Our starting design is a helical minibinder of 84 residues, which lays its first helix across a largely helical target, a DUF4142 domain-containing protein from Halomonas. Every structure and outcome we will look at is a prediction, and none comes from a binding experiment.

The target sequence is: MQYRRLICISVLLGASLGPVSAETGMTRQALLATLDALHQRQAEIAALAEQRAERAEVRDLADALRQDHRILDEWLDQAAEGNTDDATANLPGSEAYQQLQTLEGEEFDAAFLRYQAQFHEQTLTLLEQNRPEDSALSSYTNLLKVTHEAMRKHLALIQAER

The starting design is: DDEEEDREDRRAAFRLFRGILRQIARLLERAANNGSDNVREKVLEALELLVEDFEELSRSGDFGDKVEKYRDEYYKVTDDYDSA

The predicted pose of the binder on its target:
């Protein structure tokens, strides 16, 4: 007899589902420019991990995050239609990123996982504060929804390696 | 064409979630080899979130056949976890 875990997922209540009336007021263009910069940071981080990480698991995670962020960034570029403002370099955890650039080995691994957790937590906050209208299907709405769900999964994967 | 654009969006989402499922499978395999209960708990959390995404994509239409392929991978991953 095969034992399969048929977990009845409580589909009714994702922690993020309640309507939240608070908004930051970012324009669509400003949000997309910020997300573009976030995705580009991930390519830089993955390059560091390739050379500096001690654990193979950290290198594998960095590469997987790079690939996912690249997919999202290519989608974003199409949705932005070339109208991306130049976002400043004030990305989540910039001080922690500078520290990461000076580390190697086990110290790099620990700092990488901490940085990535902070990075994804702050990205989730940004997306939640700029949630699109509950409107008809559009590439912009799809992008933001999928980006949010991918960041949730990334955070769980990152925490699993800590 | 709006329908073509929507189909491209769903393909991108599918590529992402497939990659995440592969990472979950790697973590479960490693946890089985190492006997780490903490890794198994974190991976189970990630898997539960991924199930929600696959169910939503399945309801969207054109992903139905593709989602069924990856449900087999999902059930294999959960069976490996339960058999540990």
């Amino acid at each position: 007899m095969q034992y399969r875990r048929l977990i009845c997922i409580s589909v009714l209540l994702g922690a993020s589902l309640g309507p939240v009336s608070a908004e930051t007021g970012m324009t669509r263009q400003a949000l997309l420019a910020t997300l573009d910069a976030l995705h580009q940071r991930q390519a830089e981080i993955a390059a560091l991990a390739e050379q500096r990480a001690e654990r193979a698991e950290v290198r594998d995670l960095a590469d997987a995050l790079r690939q996912d962020h690249r997919i999202l960034d290519e989608w974003l570029d199409q949705a932005a239609e070339g109208n991306t403002d130049d976002a400043t370099a004030n990305l989540p955890g910039s001080e922690a990123y500078q520290q990461l650039q000076t580390l190697e080995g086990e110290e790099f691994d620990a700092a990488f996982l901490r940085y990535q957790a902070q990075f994804h937590e702050q990205t989730l906050t940004l997306l939640e504060q700029n949630r699109p209208e509950d409107s008809a299907l559009s590439s912009y709405t799809n992008l933001l929804k999928v980006t949010h769900e991918a960041m949730r999964k990334h955070l769980a994967l990152i925490q699993a390696e800590r | 064409d709006d329908e073509e654009e929507d189909r491209e969006d769903r393909r991108a989402a599918f590529r992402l979630f497939r990659g995440i499922l592969r990472q979950i499978a790697r973590l479960l395999e490693r946890a089985a080899n190492n006997g780490s209960d903490n890794v198994r708990e974190k991976v189970l959390e990630a898997l539960e979130l991924l199930v929600e995404d696959f169910e939503e994509l399945s309801r969207s239409g054109d992903f139905g056949d593709k989602v069924e392929k990856y449900r087999d991978e999902y059930y294999k991953v959960t069976d490996d976890y339960d058999s540990a």

Let's walk along that first helix. Near its beginning, the binder's D9 hydrogen-bonds to the target's W75, S139 and N142. In the middle, binder L16 rests against target D68, I71 and L72, and binder I20 against target K153. Farther on, binder R30 forms salt bridges with target E57 and E161. The second helix helps out, notably with a salt bridge from its D53 to target K153.

## Design 1: position 16

We begin with L to F at position 16, and predicted binding is weaker. The binder's leucine nestles among target D68, I71 and L72. With phenylalanine there, the complex cannot be modelled reliably, so we have no new contacts to read. A rigid ring may simply fit this spot less well than a smaller, branched side chain. We keep the start.

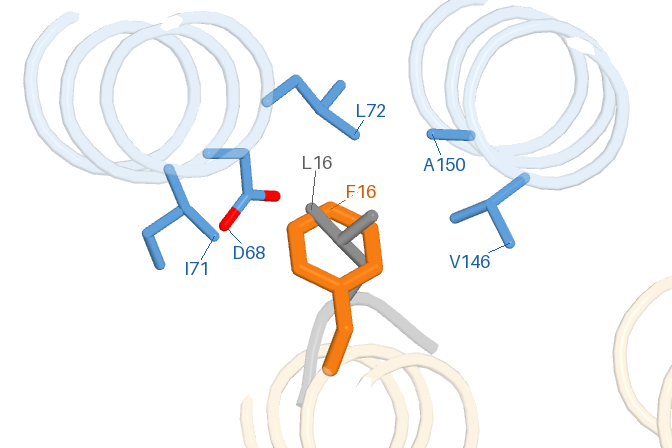
L to F at position 16 near target D68, I71 and L72, with the old side chain gray, the new one orange and target residues blue. Here and below, any dashes link polar atoms that lie close in one sampled model; the text counts only contacts that most of the models share.

## Design 2: positions 6, 13, 27 and 30

Now take D to Y at position 6, A to Q at 13, L to K at 27 and R to P at 30. Predicted affinity is far lower, and the binder's placement becomes uncertain. Proline cannot make the salt bridges of R30 and tends to disrupt a helix, while glutamine might crowd target V146, where the alanine sits. Both are suspects, but these mutations cannot be judged separately.

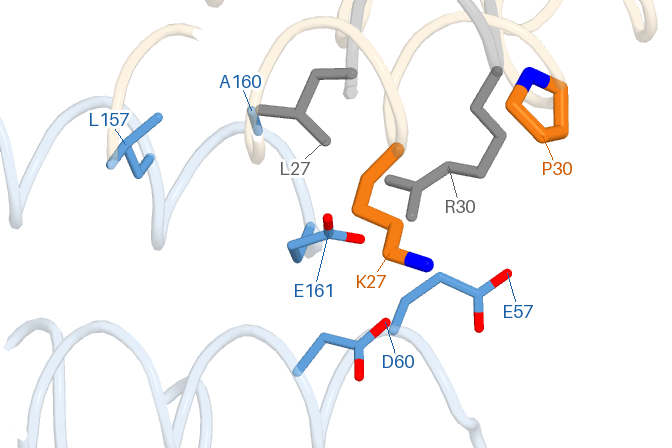
L to K at 27 and R to P at 30, laid onto the earlier pose near target E57, L157, A160 and E161.

## Design 3: positions 9, 20, 39 and 55

Here we have D to S at position 9, I to L at 20, V to A at 39 and E to K at 55. The design ranks lower, with no dependable arrangement on the target. Serine shortens the side chain that hydrogen-bonds to target W75, S139 and N142, and leucine reshapes the one beside target K153. The other two positions have little or no contact. We cannot say which change matters.

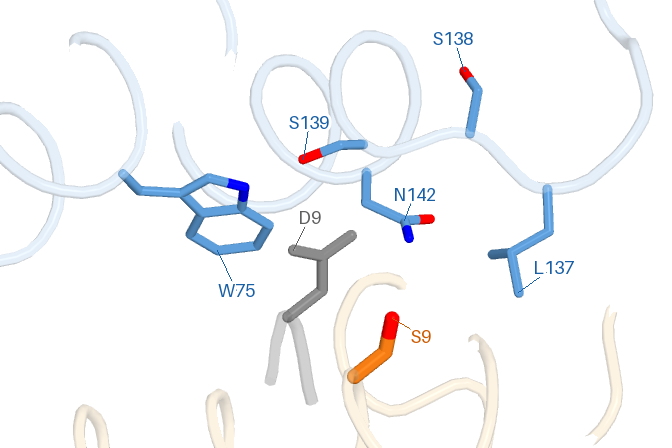
D to S at 9, laid onto the earlier pose near target W75, S139 and N142.

## Design 4: positions 6, 8 and 9

Next come D to E at position 6, E to D at 8 and D to N at 9. Together they are predicted to diminish binding. Binder D6 and E8 only graze target N142 and Q78, respectively, whereas D9 is closely engaged, and asparagine removes its charge. But without a trustworthy model of the new complex, we cannot pin the loss on that.

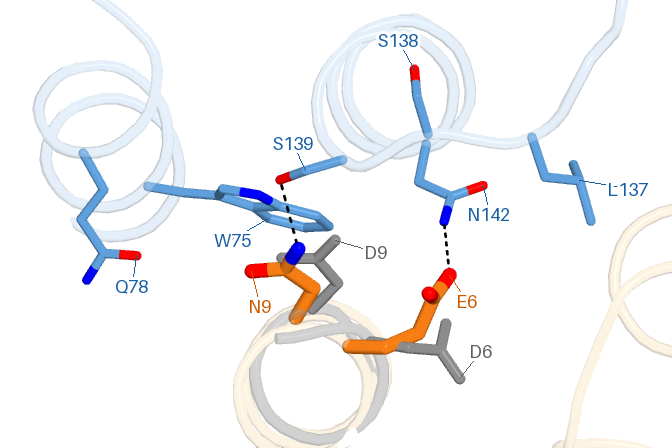
D to N at 9 and D to E at 6, near target W75, S139 and N142.

## Design 5: positions 20, 53 and 55

Consider I to Y at position 20, D to W at 53 and E to M at 55. This design is predicted to bind much worse, and its docking is unresolved. Binder I20 and D53 both meet target K153, one by packing and one by charge. Large aromatics could crowd that lysine, and tryptophan cannot keep the salt bridge. The start is still the best design so far.

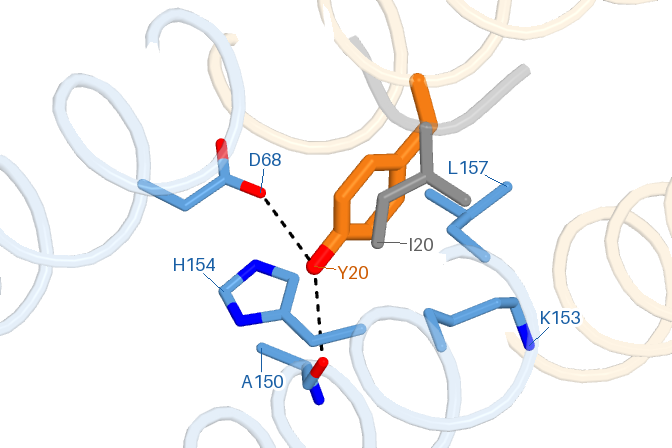
I to Y at 20, near target D68, A150, K153, H154 and L157.

## Design 6: position 27

With L to P at position 27 alone, predicted binding is far weaker. The leucine only brushes target L157, A160 and E161, so there is little direct contact to lose. The likelier problem is the backbone: proline lacks the amide hydrogen a helix needs, and this helix carries most of the interface. No credible bound structure emerges to check that against.

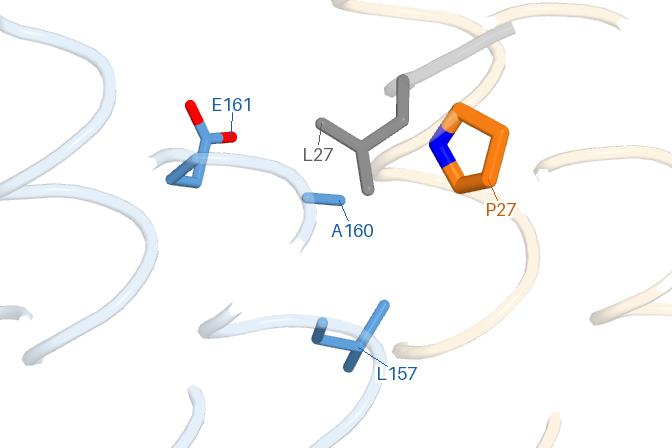
L to P at 27, laid onto the earlier pose near target L157, A160 and E161.

## Design 7: position 61

With G to N at position 61 alone, predicted affinity is higher. This position is in the binder's third helix, and neither residue has lasting contact with the target, so the interface offers no explanation. Replacing a flexible glycine might steady the fold. We carry N61 forward in the best design so far.

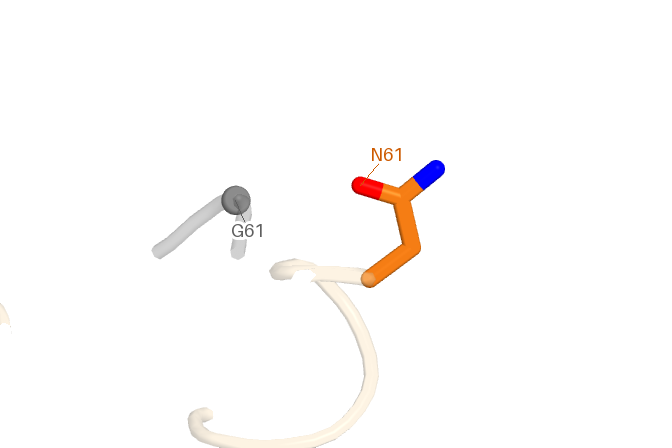
G to N at 61, with the old binder laid onto the new pose and no target residue close enough to draw.

## Design 8: position 36

The mutation S to N at position 36 ranks lower. It lies in a binder loop, away from the target before and after. Elsewhere, binder L27 gains contact with target L157, but binder D6 loses a hydrogen bond to target N142, and binder L49 leaves target K153. Any link to the loop is presumably indirect. We keep the serine.

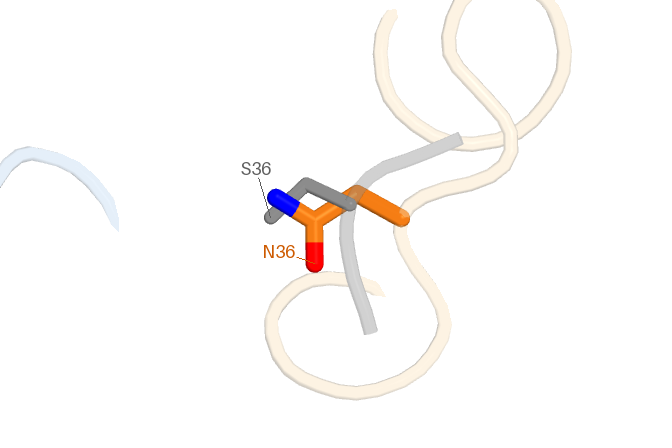
S to N at 36, with no target residue close enough to draw.

## Design 9: position 23

What about Q to N at position 23? It is predicted to bind worse. The binder's glutamine lies against target A64 and L157, while asparagine, with the same amide on a shorter stalk, hardly reaches them. In this pose the extra length seems useful, and the glutamine stays.

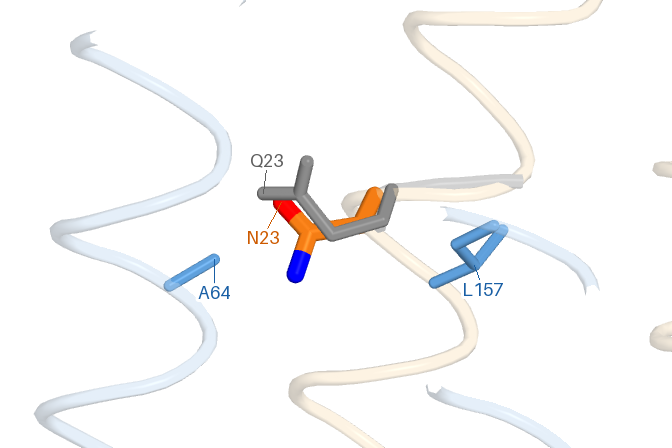
Q to N at 23, beside target A64 and L157.

## Design 10: positions 6, 30, 46 and 55

Now combine D to V at position 6, R to K at 30, A to G at 46 and E to Q at 55. Predicted affinity is much lower, and we cannot place the binder with any assurance. Valine cannot make the side-chain hydrogen bond from binder D6 to target N142. Lysine keeps the charge that pairs with target E161 but alters its geometry, and glycine may loosen the second helix. Any of these could contribute.

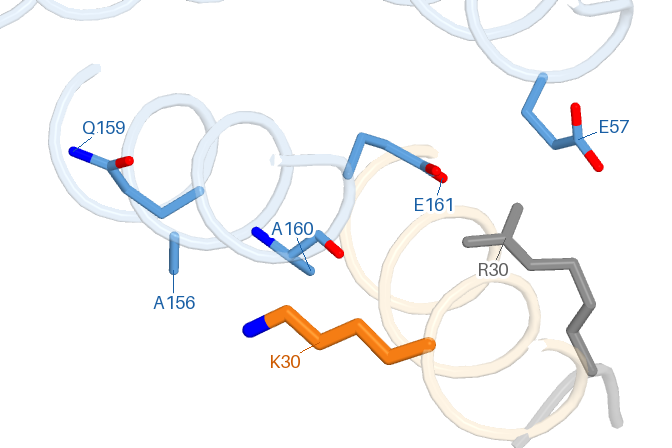
R to K at 30, laid onto the earlier pose near target E57, A160 and E161.

## Design 11: positions 20, 24 and 45

This design has I to Y at position 20, I to S at 24 and E to Y at 45. It ranks far lower, with no convincing bound model. Binder I24 and E45 only skim target L157 and A156, respectively, though serine at 24 could weaken the binder's own packing. Notice that tyrosine at 20, beside target K153, has now featured in two large losses. That suggests crowding, although other mutations accompany it each time.

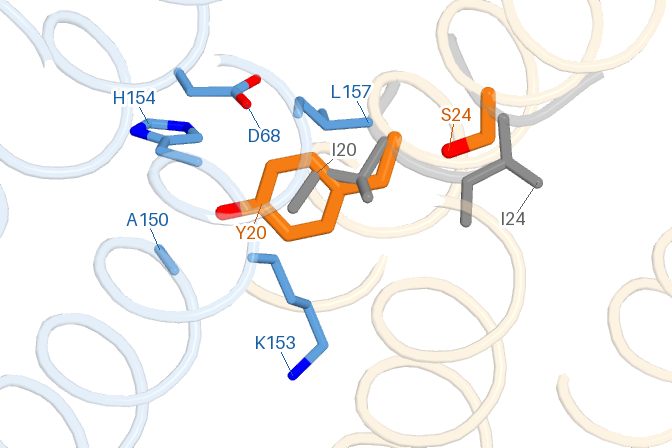
I to Y at 20 and I to S at 24, near target A150, K153, H154 and L157.

## Design 12: positions 12, 27, 39 and 71

Here the mutations are A to Y at position 12, L to Y at 27, V to L at 39 and R to L at 71. They are predicted to boost binding, and this becomes the best design so far.

Where alanine meets only target W75, binder Y12 lies against both E74 and W75 and hydrogen-bonds to Q78. Binder Y27 turns a glancing contact into real packing against target L157, A160 and E161, with hydrogen bonds to the L157 backbone and to E161. Tyrosine seems to suit both places because it offers a broad ring with a polar tip.

Binder L39 also settles onto target A160, while binder position 71 stays off the interface. The pose shifts, and binder K42 loses touch with target Q159. The credit belongs to the set, and all four go forward.

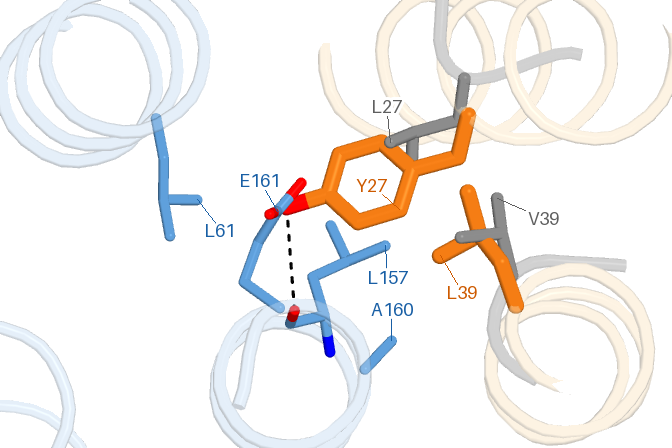
L to Y at 27 and V to L at 39, near target L157, A160 and E161.

## Design 13: positions 12, 24 and 81

Next are Y to F at position 12, I to K at 24 and Y to K at 81. Predicted binding is weaker. Phenylalanine still covers target E74 and W75 but has no hydroxyl to bond with Q78. Binder K24 reaches target L157, and position 81 remains out of contact. As the binder shifts, its Y27 loses both its packing and its backbone hydrogen bond with target L157, so the missing hydroxyl may be only part of the story.

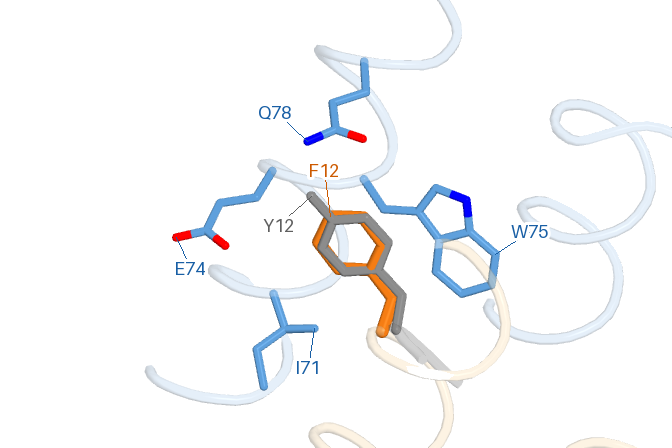
Y to F at 12, beside target E74, W75 and Q78.

## Design 14: positions 9, 41 and 48

With D to A at position 9, E to D at 41 and E to D at 48, predicted affinity is about the same. Alanine still touches target W75 and N142, but the aspartate's hydrogen bonds are gone. Neither of the other positions engages the target. The pose adjusts, bringing binder Y12 and L16 against target I71 while other contacts lapse, which may compensate.

So D9 is not indispensable here, and we should be wary of blaming it alone for designs 3 and 4. The best design so far is unchanged.

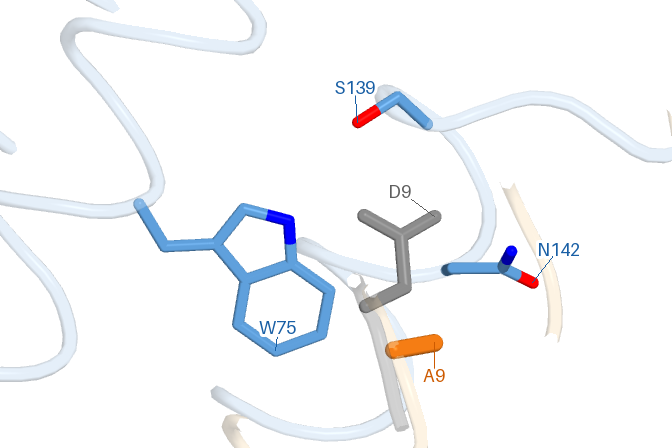
D to A at 9, near target W75, S139 and N142.

## Design 15: positions 12, 13 and 50

Take Y to N at position 12, A to G at 13 and L to S at 50. The result is predicted to bind far worse. Binder N12 keeps contact with target W75 but loses E74 and Q78. Binder G13 gives up target V146 and scarcely meets W75, and binder S50 no longer reaches target K153. Every side chain has shrunk, and the contacts gained in the shifted pose apparently cannot make up the lost surface.

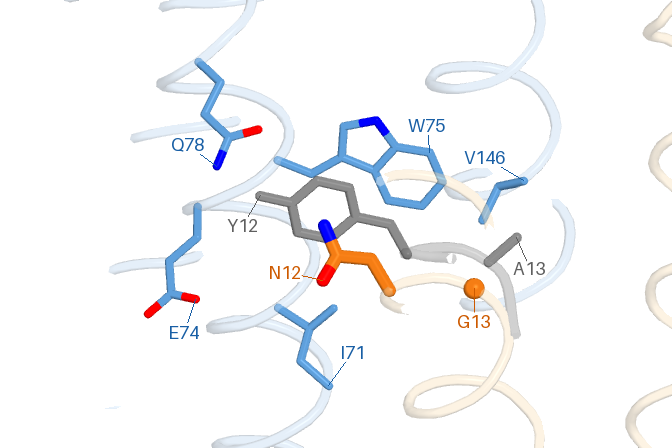
Y to N at 12 and A to G at 13, near target E74, W75, Q78 and V146.

## Design 16: positions 23, 36 and 60

Now we have Q to N at position 23, S to N at 36 and S to D at 60. Predicted binding is stronger, and we keep all three. In a shifted pose, binder N23 meets target L157 as well as A64, where the glutamine now reaches only A64. Binder I24 also gains target L157, though binder Y27 packs less against target E161. Positions 36 and 60 are in loops, clear of the target.

Remember that the first two mutations each ranked lower alone. The difference could come from D60, from the mutations adopted since, or from the combination.

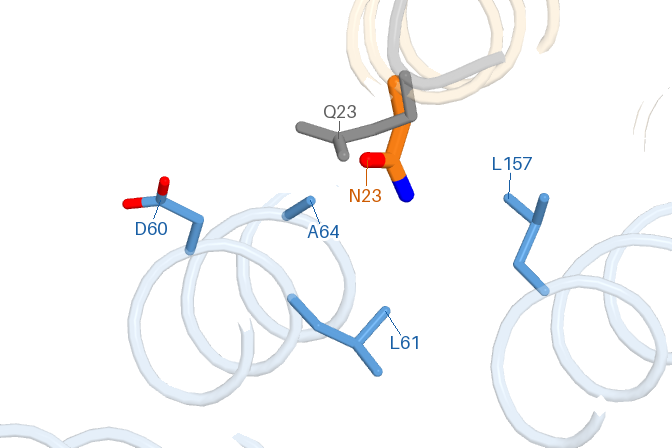
Q to N at 23, beside target A64 and L157.

## What this target wants

Design 16 is the overall best, ranking far higher than the start, with a confidently modelled interface. It carries Y12, N23, Y27, N36, L39, D60, N61 and L71.

Its sequence is: DDEEEDREDRRYAFRLFRGILRNIARYLERAANNGNDNLREKVLEALELLVEDFEELSRDNDFGDKVEKYLDEYYKVTDDYDSA

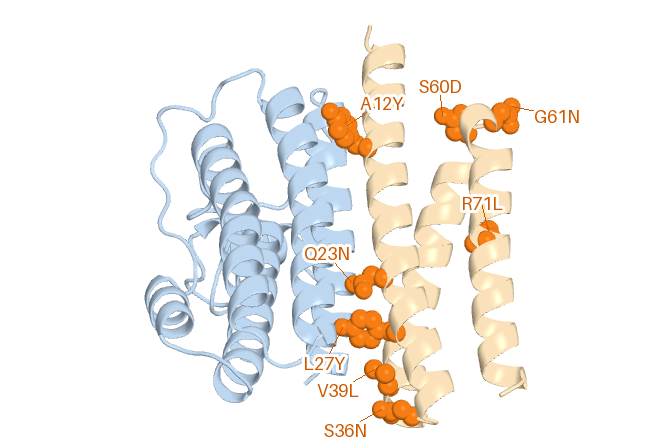
The whole final complex, with the target pale blue, the binder pale orange and side chains that differ from the start as orange spheres.

The predictions favor an intact first helix with tyrosines at binder positions 12 and 27, one against target W75 and Q78, the other against L157 and E161. Between them, they favor modest nonpolar side chains: A13 by target V146, L16 by L72, and I20 by A150 and K153. Binder L39 and L50 add nonpolar support at target A160 and K153, while binder R30 and D53 supply opposite charges for target E161 and K153. Binder D9 hydrogen-bonds well but appears replaceable, and the preferred amide at 23 seems to depend on context.

The predictions argue against proline in the first helix and phenylalanine at 16. Less directly, they discourage tyrosine at 20 and shrinking positions 12, 13 and 50 together. They also suggest judging each mutation in its current surroundings, even when it lies away from the target.